Interviewer: The target is a Paenibacillus transcriptional regulator with an XRE-family helix-turn-helix domain, and the binder is an antibody Fv.

Target sequence: MPLTVESLYKVRSMRGLSLYDIARLAGVSESYISKIEKGQRPLTAKLARKIIEKLELTPDRLEQLVRAYDEFNYGGLRYKRK

Starting design: VH: QVQLVQSGAEVKQPGSSVKVSCKTSGDTSKKFAFNWVRQAPGQGLEWMGGIIPIYGLIKYAQRFQGRLLITADESATSVYMELSSLRSDDTAVYYCARRSPPRKKRKFKTYWGQGTLVTVSS VL: DIQMTQSPSSLSASVGDRVTITCRASQGYDFGVAWYQQKPGKVPKLLIYAADKLASGVPSRFSGSGSGTDFTLTISSLQPEDVATYYCQKYDFFGSTFGQGTKVDIK

Predicted complex (target, then binder):
Amino acid sequence: MPLTVESLYKVRSMRGLSLYDIARLAGVSESYISKIEKGQRPLTAKLARKIIEKLELTPDRLEQLVRAYDEFNYGGLRYKRK
Amino acid sequence: QVQLVQSGAEVKQPGSSVKVSCKTSGDTSKKFAFNWVRQAPGQGLEWMGGIIPIYGLIKYAQRFQGRLLITADESATSVYMELSSLRSDDTAVYYCARRSPPRKKRKFKTYWGQGTLVTVSS
Amino acid sequence: DIQMTQSPSSLSASVGDRVTITCRASQGYDFGVAWYQQKPGKVPKLLIYAADKLASGVPSRFSGSGSGTDFTLTISSLQPEDVATYYCQKYDFFGSTFGQGTKVDIK
Repeated sequence: MPLTVESLYKVRSMRGLSLYDIARLAGVSESYISKIEKGQRPLTAKLARKIIEKLELTPDRLEQLVRAYDEFNYGGLRYKRK
Repeated sequence: QVQLVQSGAEVKQPGSSVKVSCKTSGDTSKKFAFNWVRQAPGQGLEWMGGIIPIYGLIKYAQRFQGRLLITADESATSVYMELSSLRSDDTAVYYCARRSPPRKKRKFKTYWGQGTLVTVSS
Repeated sequence: DIQMTQSPSSLSASVGDRVTITCRASQGYDFGVAWYQQKPGKVPKLLIYAADKLASGVPSRFSGSGSGTDFTLTISSLQPEDVATYYCQKYDFFGSTFGQGTKVDIK
């Protein structure tokens, strides 16, 4: 499973990590991560690999965390972005 | 019938630690989120932290970081909290609560333990 | 952490009255809330989850609504057995912050 904007949000939520925490791990500004999550900047492959490395995410662990998010957030519990 | 059974009441001195257990009986599913919630006398509910044992996921309320430890046994049928450096304002009833993930055909269910009174004498 | 503020802190109403309790998150929130009822000497009981879904065994006079920062619990016709303190809780995979509670009494 690749790290996408959506899966990044899910993974950091399940890990209890803030935008600030991810920014520190990735060596970028909090504003930059915020713009990525809002869809205003792309999550580049280079940045995605860096986040994966810093969080020690195997493909299986990433899938597990995404599944945990989906199971415990009842599929439609989050506020729709409209 | 599913029950969450907590360990008994404790009286503690300031500066010590308390460990409260919460054991699930009647249901062996491992996909539960457990929460620790306390209520001081005459006060509201205060969320302390939670654990989803099967995923190894733990979160603490910010005010308890550094002195609260939440653990679970390997079977995930027992969950524990340990609160260190106790002070008089930690006197409260401590509850464990269990949430299951929602399912399409099953209603969302929550179970609460009976509560454990921890008294921290001055 | 997101703070949850309930309003009012307490209320008194007559049997049969429509009762409304609000819960406001301190900032934008992607998930709904859970609502709990607690009677003196008893453990809390789940009423509503995911902002608007009724928990098992809860009478239909209870309903929930809201999204974003503003959430509401409604009792359409207050009954004597509804005397209790009501709490909202930020609803996510762990559960987290509770509102401060709303005491509901009968006049």

How does the starting design sit?

Designer: The structures and binding effects here are plausible, but all are computed rather than measured. Numbering runs sequentially along each chain. Binder residues carry VH or VL, and the rest are the target's.

The target's helical Phe72 is surrounded by VH Ala33, VH Ile52, VH Tyr55, VH Pro101, VH Pro102 and VL Phe93. Its neighbour Glu71 forms a salt bridge with VH Lys31 and a hydrogen bond with VH Tyr55. VH Leu57 rests against Met14 and Leu65, while CDR-L1 reaches Tyr9, Tyr69, Asn73, Arg78 and Tyr79.

Interviewer: That is our incumbent, the best design so far. Does VL D92N weaken or strengthen its predicted grip?

Designer: VL Asp92, in CDR-L3, only grazes Asn73. The change is predicted to weaken the grip, and no reliable pose emerges. Asparagine keeps the shape and removes the charge, but so faint a contact doesn't explain the loss.

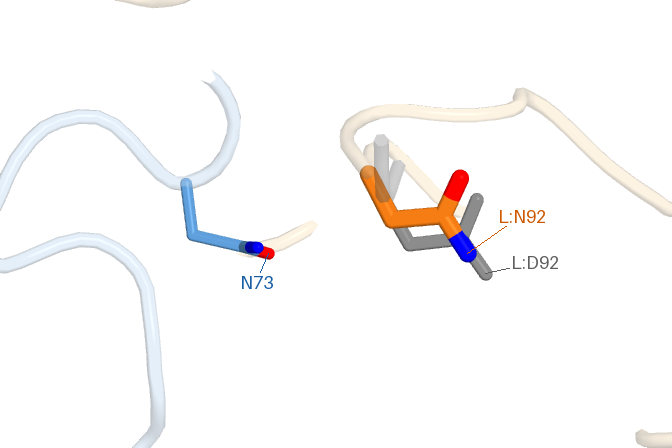
VL D92N is overlaid on the earlier pose near Asn73, with the old side chain gray, the new one orange and the target blue. Throughout, dashed lines are the polar contacts of just the one model drawn; the text counts only contacts that most of the models share.

Interviewer: Is the target predicted to be bound less tightly after VH Y55I + VH P102N + VL D30V + VL F93Y?

Designer: VH Tyr55 hydrogen-bonds to Glu71 and Arg61, and VH Pro102 touches Phe72 and Tyr74. VL Asp30 bonds to Tyr9 and the Tyr79 backbone, and VL Phe93 meets Ser13, Met14 and Phe72. Yes, binding is predicted to be looser, with no dependable pose. Isoleucine and valine side chains cannot hydrogen-bond, which may matter, but no single change can be blamed.

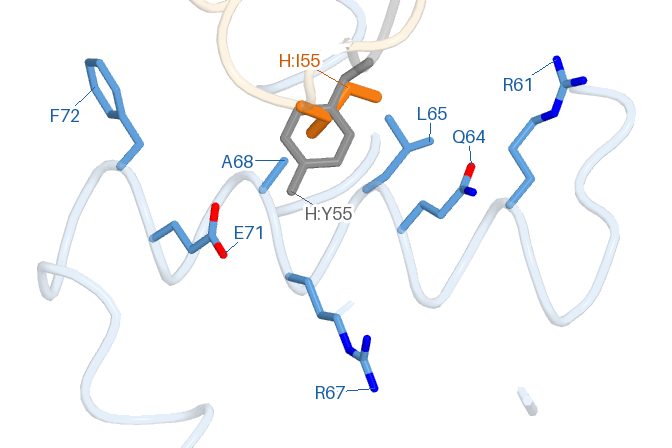
VH Y55I is shown with target residues including Arg61, Glu71 and Phe72.

Interviewer: Is the VH L57Y + VH R103H + VL D92T + VL F93L design expected to hold on as well as the incumbent?

Designer: VH Leu57 and VL Phe93 both lie against Met14, while VH Arg103 brushes Tyr74 and VL Asp92 brushes Asn73. No, it is expected to hold less well. Its placement is uncertain, so a poorer fit around Met14 is only a guess.

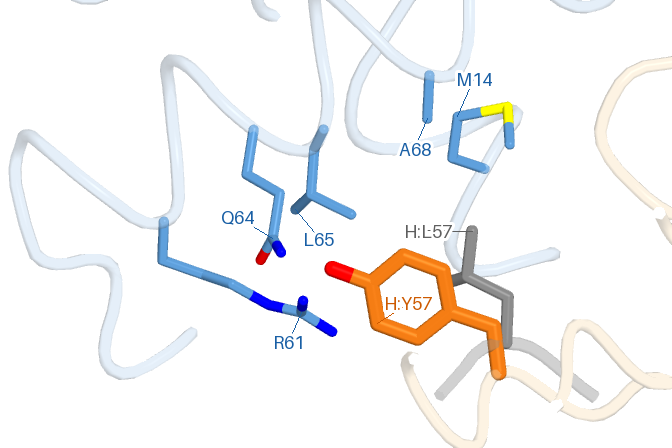
VH L57Y is overlaid on the earlier pose near Met14, Arg61 and Leu65.

Interviewer: How does VH I52L + VL D30S + VL F31G + VL G32L affect the modelled bound state?

Designer: VH Ile52 contacts Phe72. In CDR-L1, VL Asp30 bonds to Tyr9 and Tyr79, VL Phe31 leans on Tyr69 and Asn73, and VL Gly32 skims Leu77. The modelled bound state is destabilised and its geometry unclear. Moving a glycine and removing a ring could reshape that loop, though the effects can't be separated.

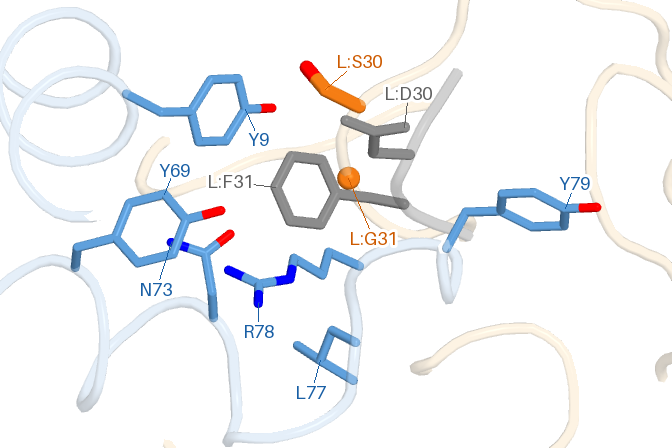
VL D30S + VL F31G is overlaid on the earlier pose near Tyr9, Tyr69, Asn73 and Tyr79.

Interviewer: Does VH P102K improve the computed affinity?

Designer: VH Pro102, in CDR-H3, sits against Phe72 and Tyr74. Yes, predicted affinity improves greatly, and this becomes the incumbent. The lysine pairs backbone to backbone with Glu71, hydrogen-bonds to the Asn73 backbone, and both lies against Tyr74 and makes a backbone bond to it. VH Ser100 also gains a backbone bond to Tyr74, although VH Pro101 loses touch with Glu71. Proline is rigid and lacks an amide hydrogen, so the gain may owe more to the freed backbone than to the charge. Asparagine offered that too, but came with other changes that could have masked it.

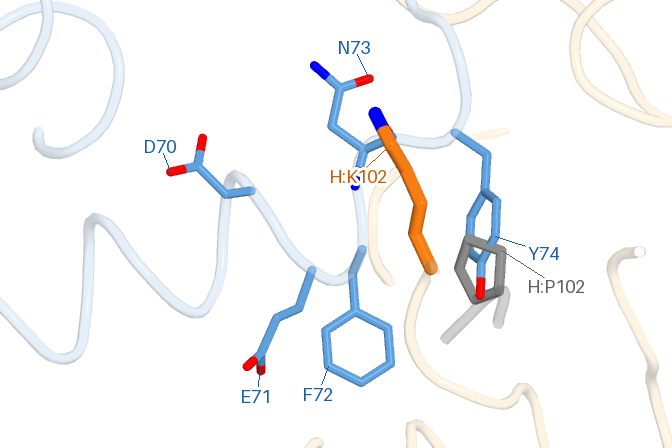
VH P102K is shown with the target stretch from Asp70 to Tyr74.

Interviewer: Tell me plainly whether VH F108L helps or harms predicted binding.

Designer: VH Phe108, also in CDR-H3, presses against Tyr74. The change harms predicted binding severely, leaving no trustworthy pose. Leucine is still hydrophobic, so Tyr74 probably needs the broad, flat ring here.

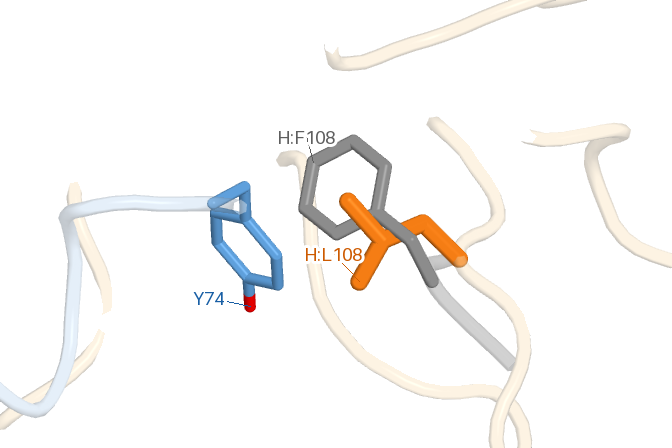
VH F108L is overlaid on the earlier pose beside Tyr74.

Interviewer: Does VL Y49L weaken or strengthen the modelled grip?

Designer: VL Tyr49 is a framework residue touching Tyr74. The computed grip weakens. Leucine still reaches Tyr74, but the binder sits differently, suggesting that the tyrosine helps set its orientation.

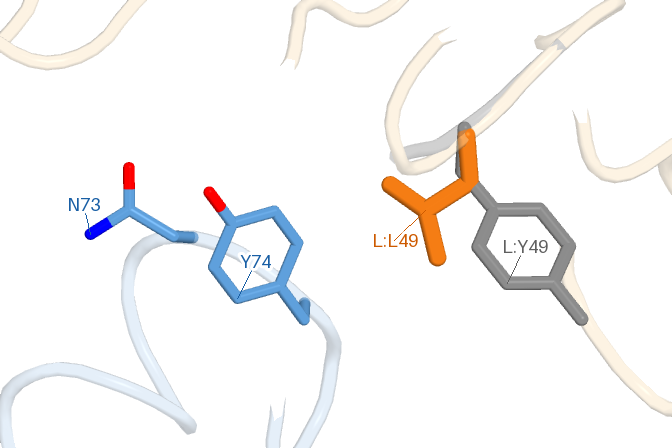
VL Y49L is shown near Asn73 and Tyr74, with the old binder overlaid on the new pose.

Interviewer: Is the target expected to be bound less tightly after VH A33I + VH P101I + VL Y29R + VL D92P?

Designer: VH Ala33 and VH Pro101 flank Phe72, and the proline also makes a backbone bond to Tyr74. VL Tyr29 hardly meets Leu77, and VL Asp92 now grazes Phe72. Yes, predicted binding is far looser, and the pose is unresolved. The larger isoleucines may crowd Phe72, but the VL changes could also contribute.

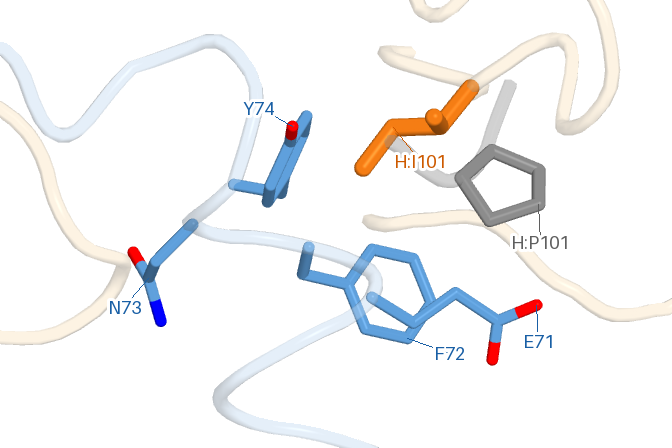
VH P101I is shown with Glu71, Phe72, Asn73 and Tyr74.

Interviewer: Is VH Y55K + VH S100P + VH F108Y + VL D92G expected to hold on as well as the incumbent?

Designer: VH Tyr55 lies along Gln64, Arg67 and Ala68 and bonds to Arg61 and Glu71. VH Ser100 and VH Phe108 engage Tyr74, and VL Asp92 skims Phe72. No, it is predicted to hold far less well, with no convincing pose. Disturbing the helix contacts and the surroundings of Tyr74 together is a plausible cause.

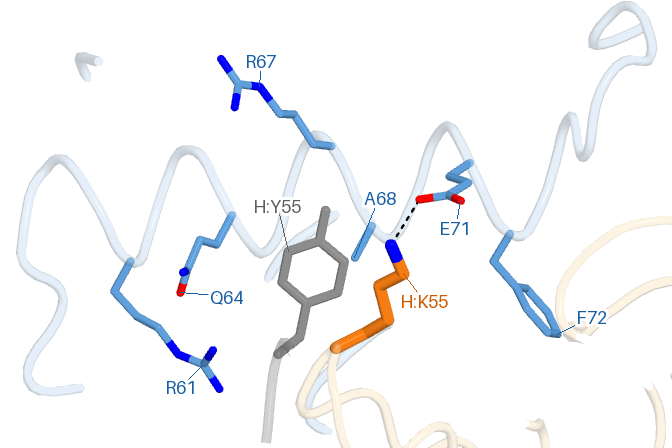
VH Y55K is shown with target residues including Gln64, Arg67, Ala68 and Glu71.

Interviewer: How would you characterise the predicted impact of VL Y91M on the bound state?

Designer: VL Tyr91, in CDR-L3, contacts Tyr74. The modelled bound state is stabilised, and the change joins VH P102K in the incumbent. Methionine touches the same residue, so the contacts alone don't explain the gain. Its slimmer, flexible side chain may fit the ring more comfortably.

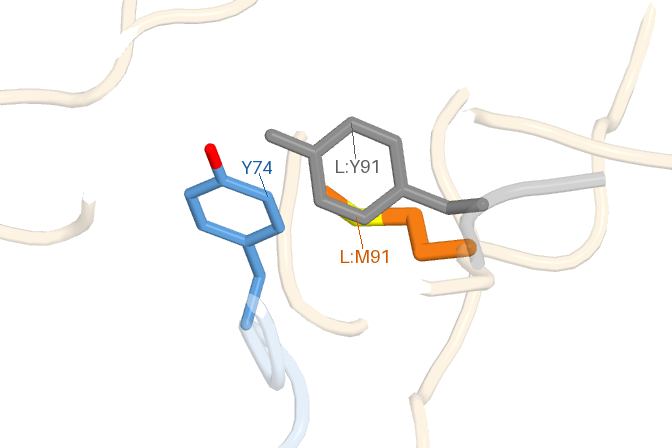
VL Y91M is shown beside Tyr74.

Interviewer: Does VH Y55F improve the computed affinity?

Designer: VH Tyr55, in CDR-H2, lays its ring along the helix and offers its hydroxyl to Glu71. No, predicted affinity drops sharply. Phenylalanine keeps the contacts with Gln64, Arg67 and Ala68 and the backbone bond to Arg61. However, the hydrogen bond to Glu71 disappears, as does the salt bridge from VH Lys31. Only the hydroxyl is removed, so it probably anchors the polar contacts around that glutamate.

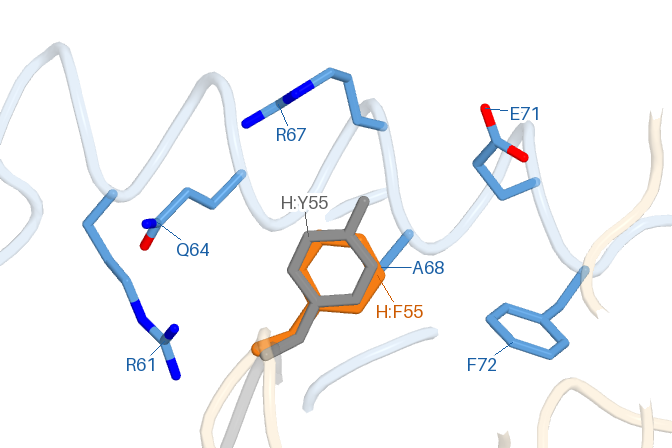
VH Y55F is shown with target residues including Arg61, Gln64, Ala68 and Glu71.

Interviewer: Does VH G56D + VH K59S + VL Y29I + VL F31S help or harm modelled binding?

Designer: VH Gly56 just reaches Arg61, VH Lys59 and VL Tyr29 have no lasting target contact, and VL Phe31 rests on Tyr69 and Asn73. The set helps predicted binding, and all of it enters the incumbent. VL Ser31 touches Tyr74 and hydrogen-bonds to its backbone, while the other new residues make little or no contact. Elsewhere, VH Arg99 gains a bond to the Phe72 backbone, VL Asp30 meets Gly75 and VL Tyr49 meets Tyr74. VH Ser100 loses its bond to Tyr74, and VL Phe93 leaves Ser13 and Tyr69. A small polar residue may suit the target's loop backbone, but this design doesn't isolate the serine.

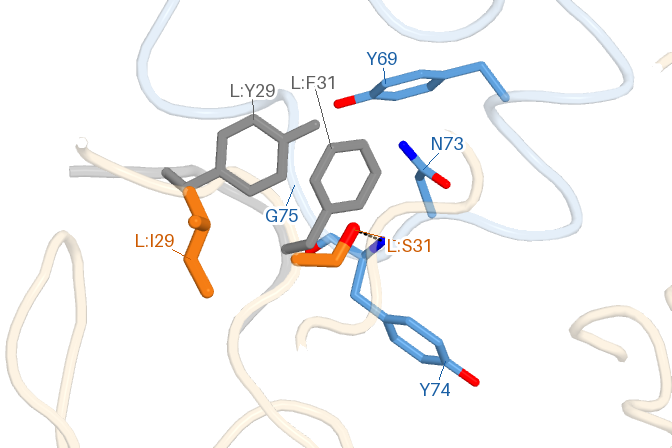
VL F31S + VL Y29I is shown with Tyr69, Asn73, Tyr74 and Gly75.

Interviewer: Is the target predicted to be bound less tightly after VL D30N?

Designer: VL Asp30 now forms a salt bridge with Arg78, hydrogen-bonds to Tyr69 and the Gly76 backbone, and touches Tyr9 and Gly75. Yes, binding is expected to loosen. Asparagine retains only the Tyr9 contact. Since it is nearly the same size, the charged carboxylate is probably what organises this patch.

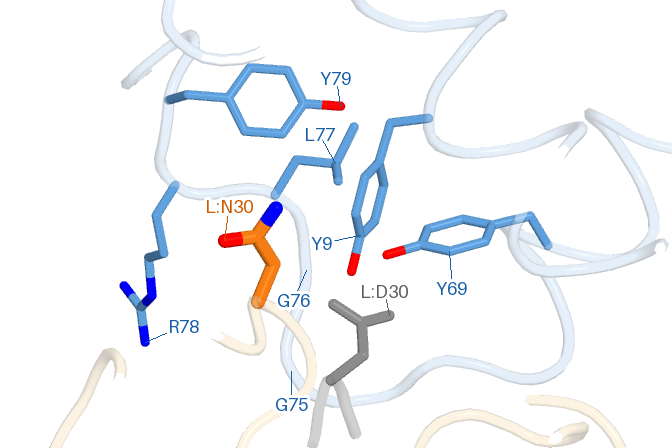
VL D30N is shown with target residues including Tyr9, Tyr69, Gly76 and Arg78.

Interviewer: Is the VL F93P design still expected to hold on as well?

Designer: VL Phe93, in CDR-L3, now makes a backbone hydrogen bond to Asn73. No, the computed hold is much weaker. Proline nestles against Met14, Tyr69 and Phe72, and CDR-H3 gains backbone bonds to Tyr74. But the Asn73 bond goes, along with the bond from VH Arg99 to Phe72 and the contact of VL Asp30 with Gly75. Proline's constrained backbone may disrupt an arrangement worth more than the added contacts.

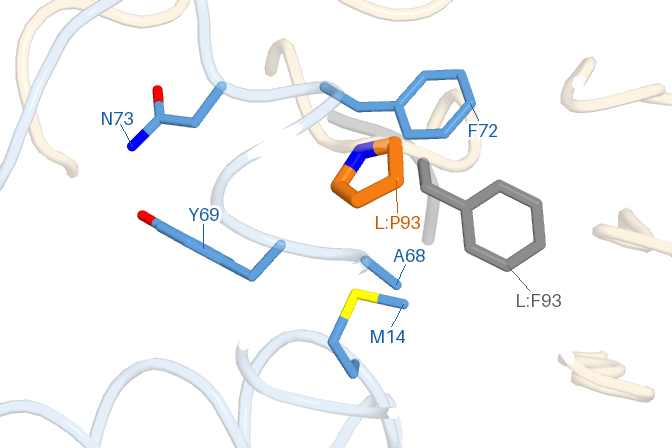
VL F93P is shown with Met14, Ala68, Tyr69, Phe72 and Asn73.

Interviewer: What does VH I52W + VL A50L + VL M91I + VL D92S do to the modelled bound state?

Designer: VH Ile52 touches Phe72, VL Ala50 and VL Met91 border Tyr74, and VL Asp92 brushes Asn73. The bound state is predicted to be strongly destabilised. The pose shifts, with the tryptophan spreading over Met14, Ala68, Glu71 and Phe72. VL Leu50 stays on Tyr74, but VL Ile91 meets Phe72 instead. VH Pro101 leaves Phe72, and VH Lys102 loses its bonds to Glu71 and Asn73. Added bulk may push CDR-H3 out of register, though no one change is isolated.

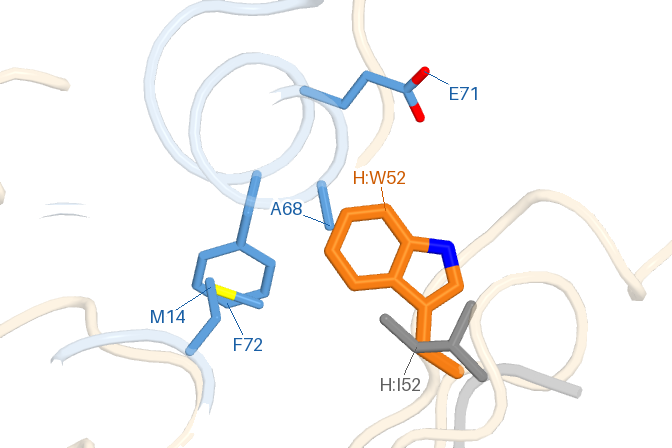
VH I52W is shown with Met14, Ala68, Glu71 and Phe72.

Interviewer: Which design is best overall?

Designer: The incumbent, carrying VH G56D + VH K59S + VH P102K + VL Y29I + VL F31S + VL Y91M. It is predicted to bind far better than the start, and its interface is modelled with confidence.

Final design: VH: QVQLVQSGAEVKQPGSSVKVSCKTSGDTSKKFAFNWVRQAPGQGLEWMGGIIPIYDLISYAQRFQGRLLITADESATSVYMELSSLRSDDTAVYYCARRSPKRKKRKFKTYWGQGTLVTVSS VL: DIQMTQSPSSLSASVGDRVTITCRASQGIDSGVAWYQQKPGKVPKLLIYAADKLASGVPSRFSGSGSGTDFTLTISSLQPEDVATYYCQKMDFFGSTFGQGTKVDIK

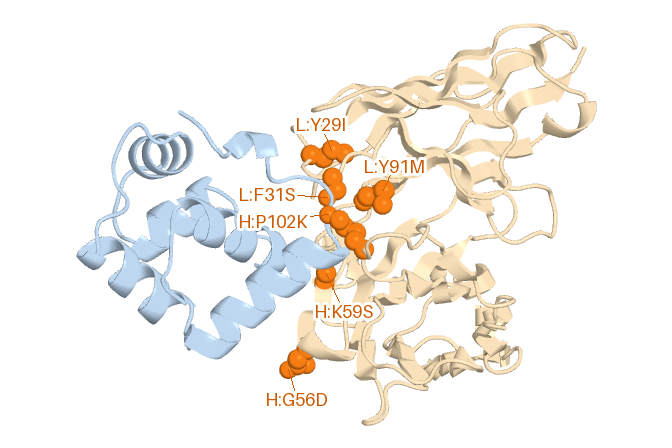
The whole final complex shows the target in pale blue, the binder in pale orange and the side chains that differ from the start as orange spheres.

Interviewer: What does this target want from a binder?

Designer: The predictions favour a binder that grips Glu71 through Tyr74, where a helix gives way to a loop. VH Lys102, VH Arg99 and VL Ser31 hydrogen-bond to that stretch's backbone. Phe72 is held by modest hydrophobic side chains at VH Ala33, VH Ile52 and VH Pro101. Tyr74 prefers aromatic rings at VH Phe108 and VL Tyr49, with a flexible VL Met91 alongside.

On the flanks, the predictions favour the hydroxyl of VH Tyr55 for Glu71 and the negative charge of VL Asp30 for Arg78, while VH Leu57 and VL Phe94 cover Met14. They also favour keeping VL Asp92, for reasons its contacts don't reveal.

They argue against proline at VH 102 or VL 93 and, less certainly, against extra bulk around Phe72 and Tyr74. They also argue against seemingly conservative swaps that remove the ring of VH Phe108, the hydroxyl of VH Tyr55 or the charge of VL Asp30.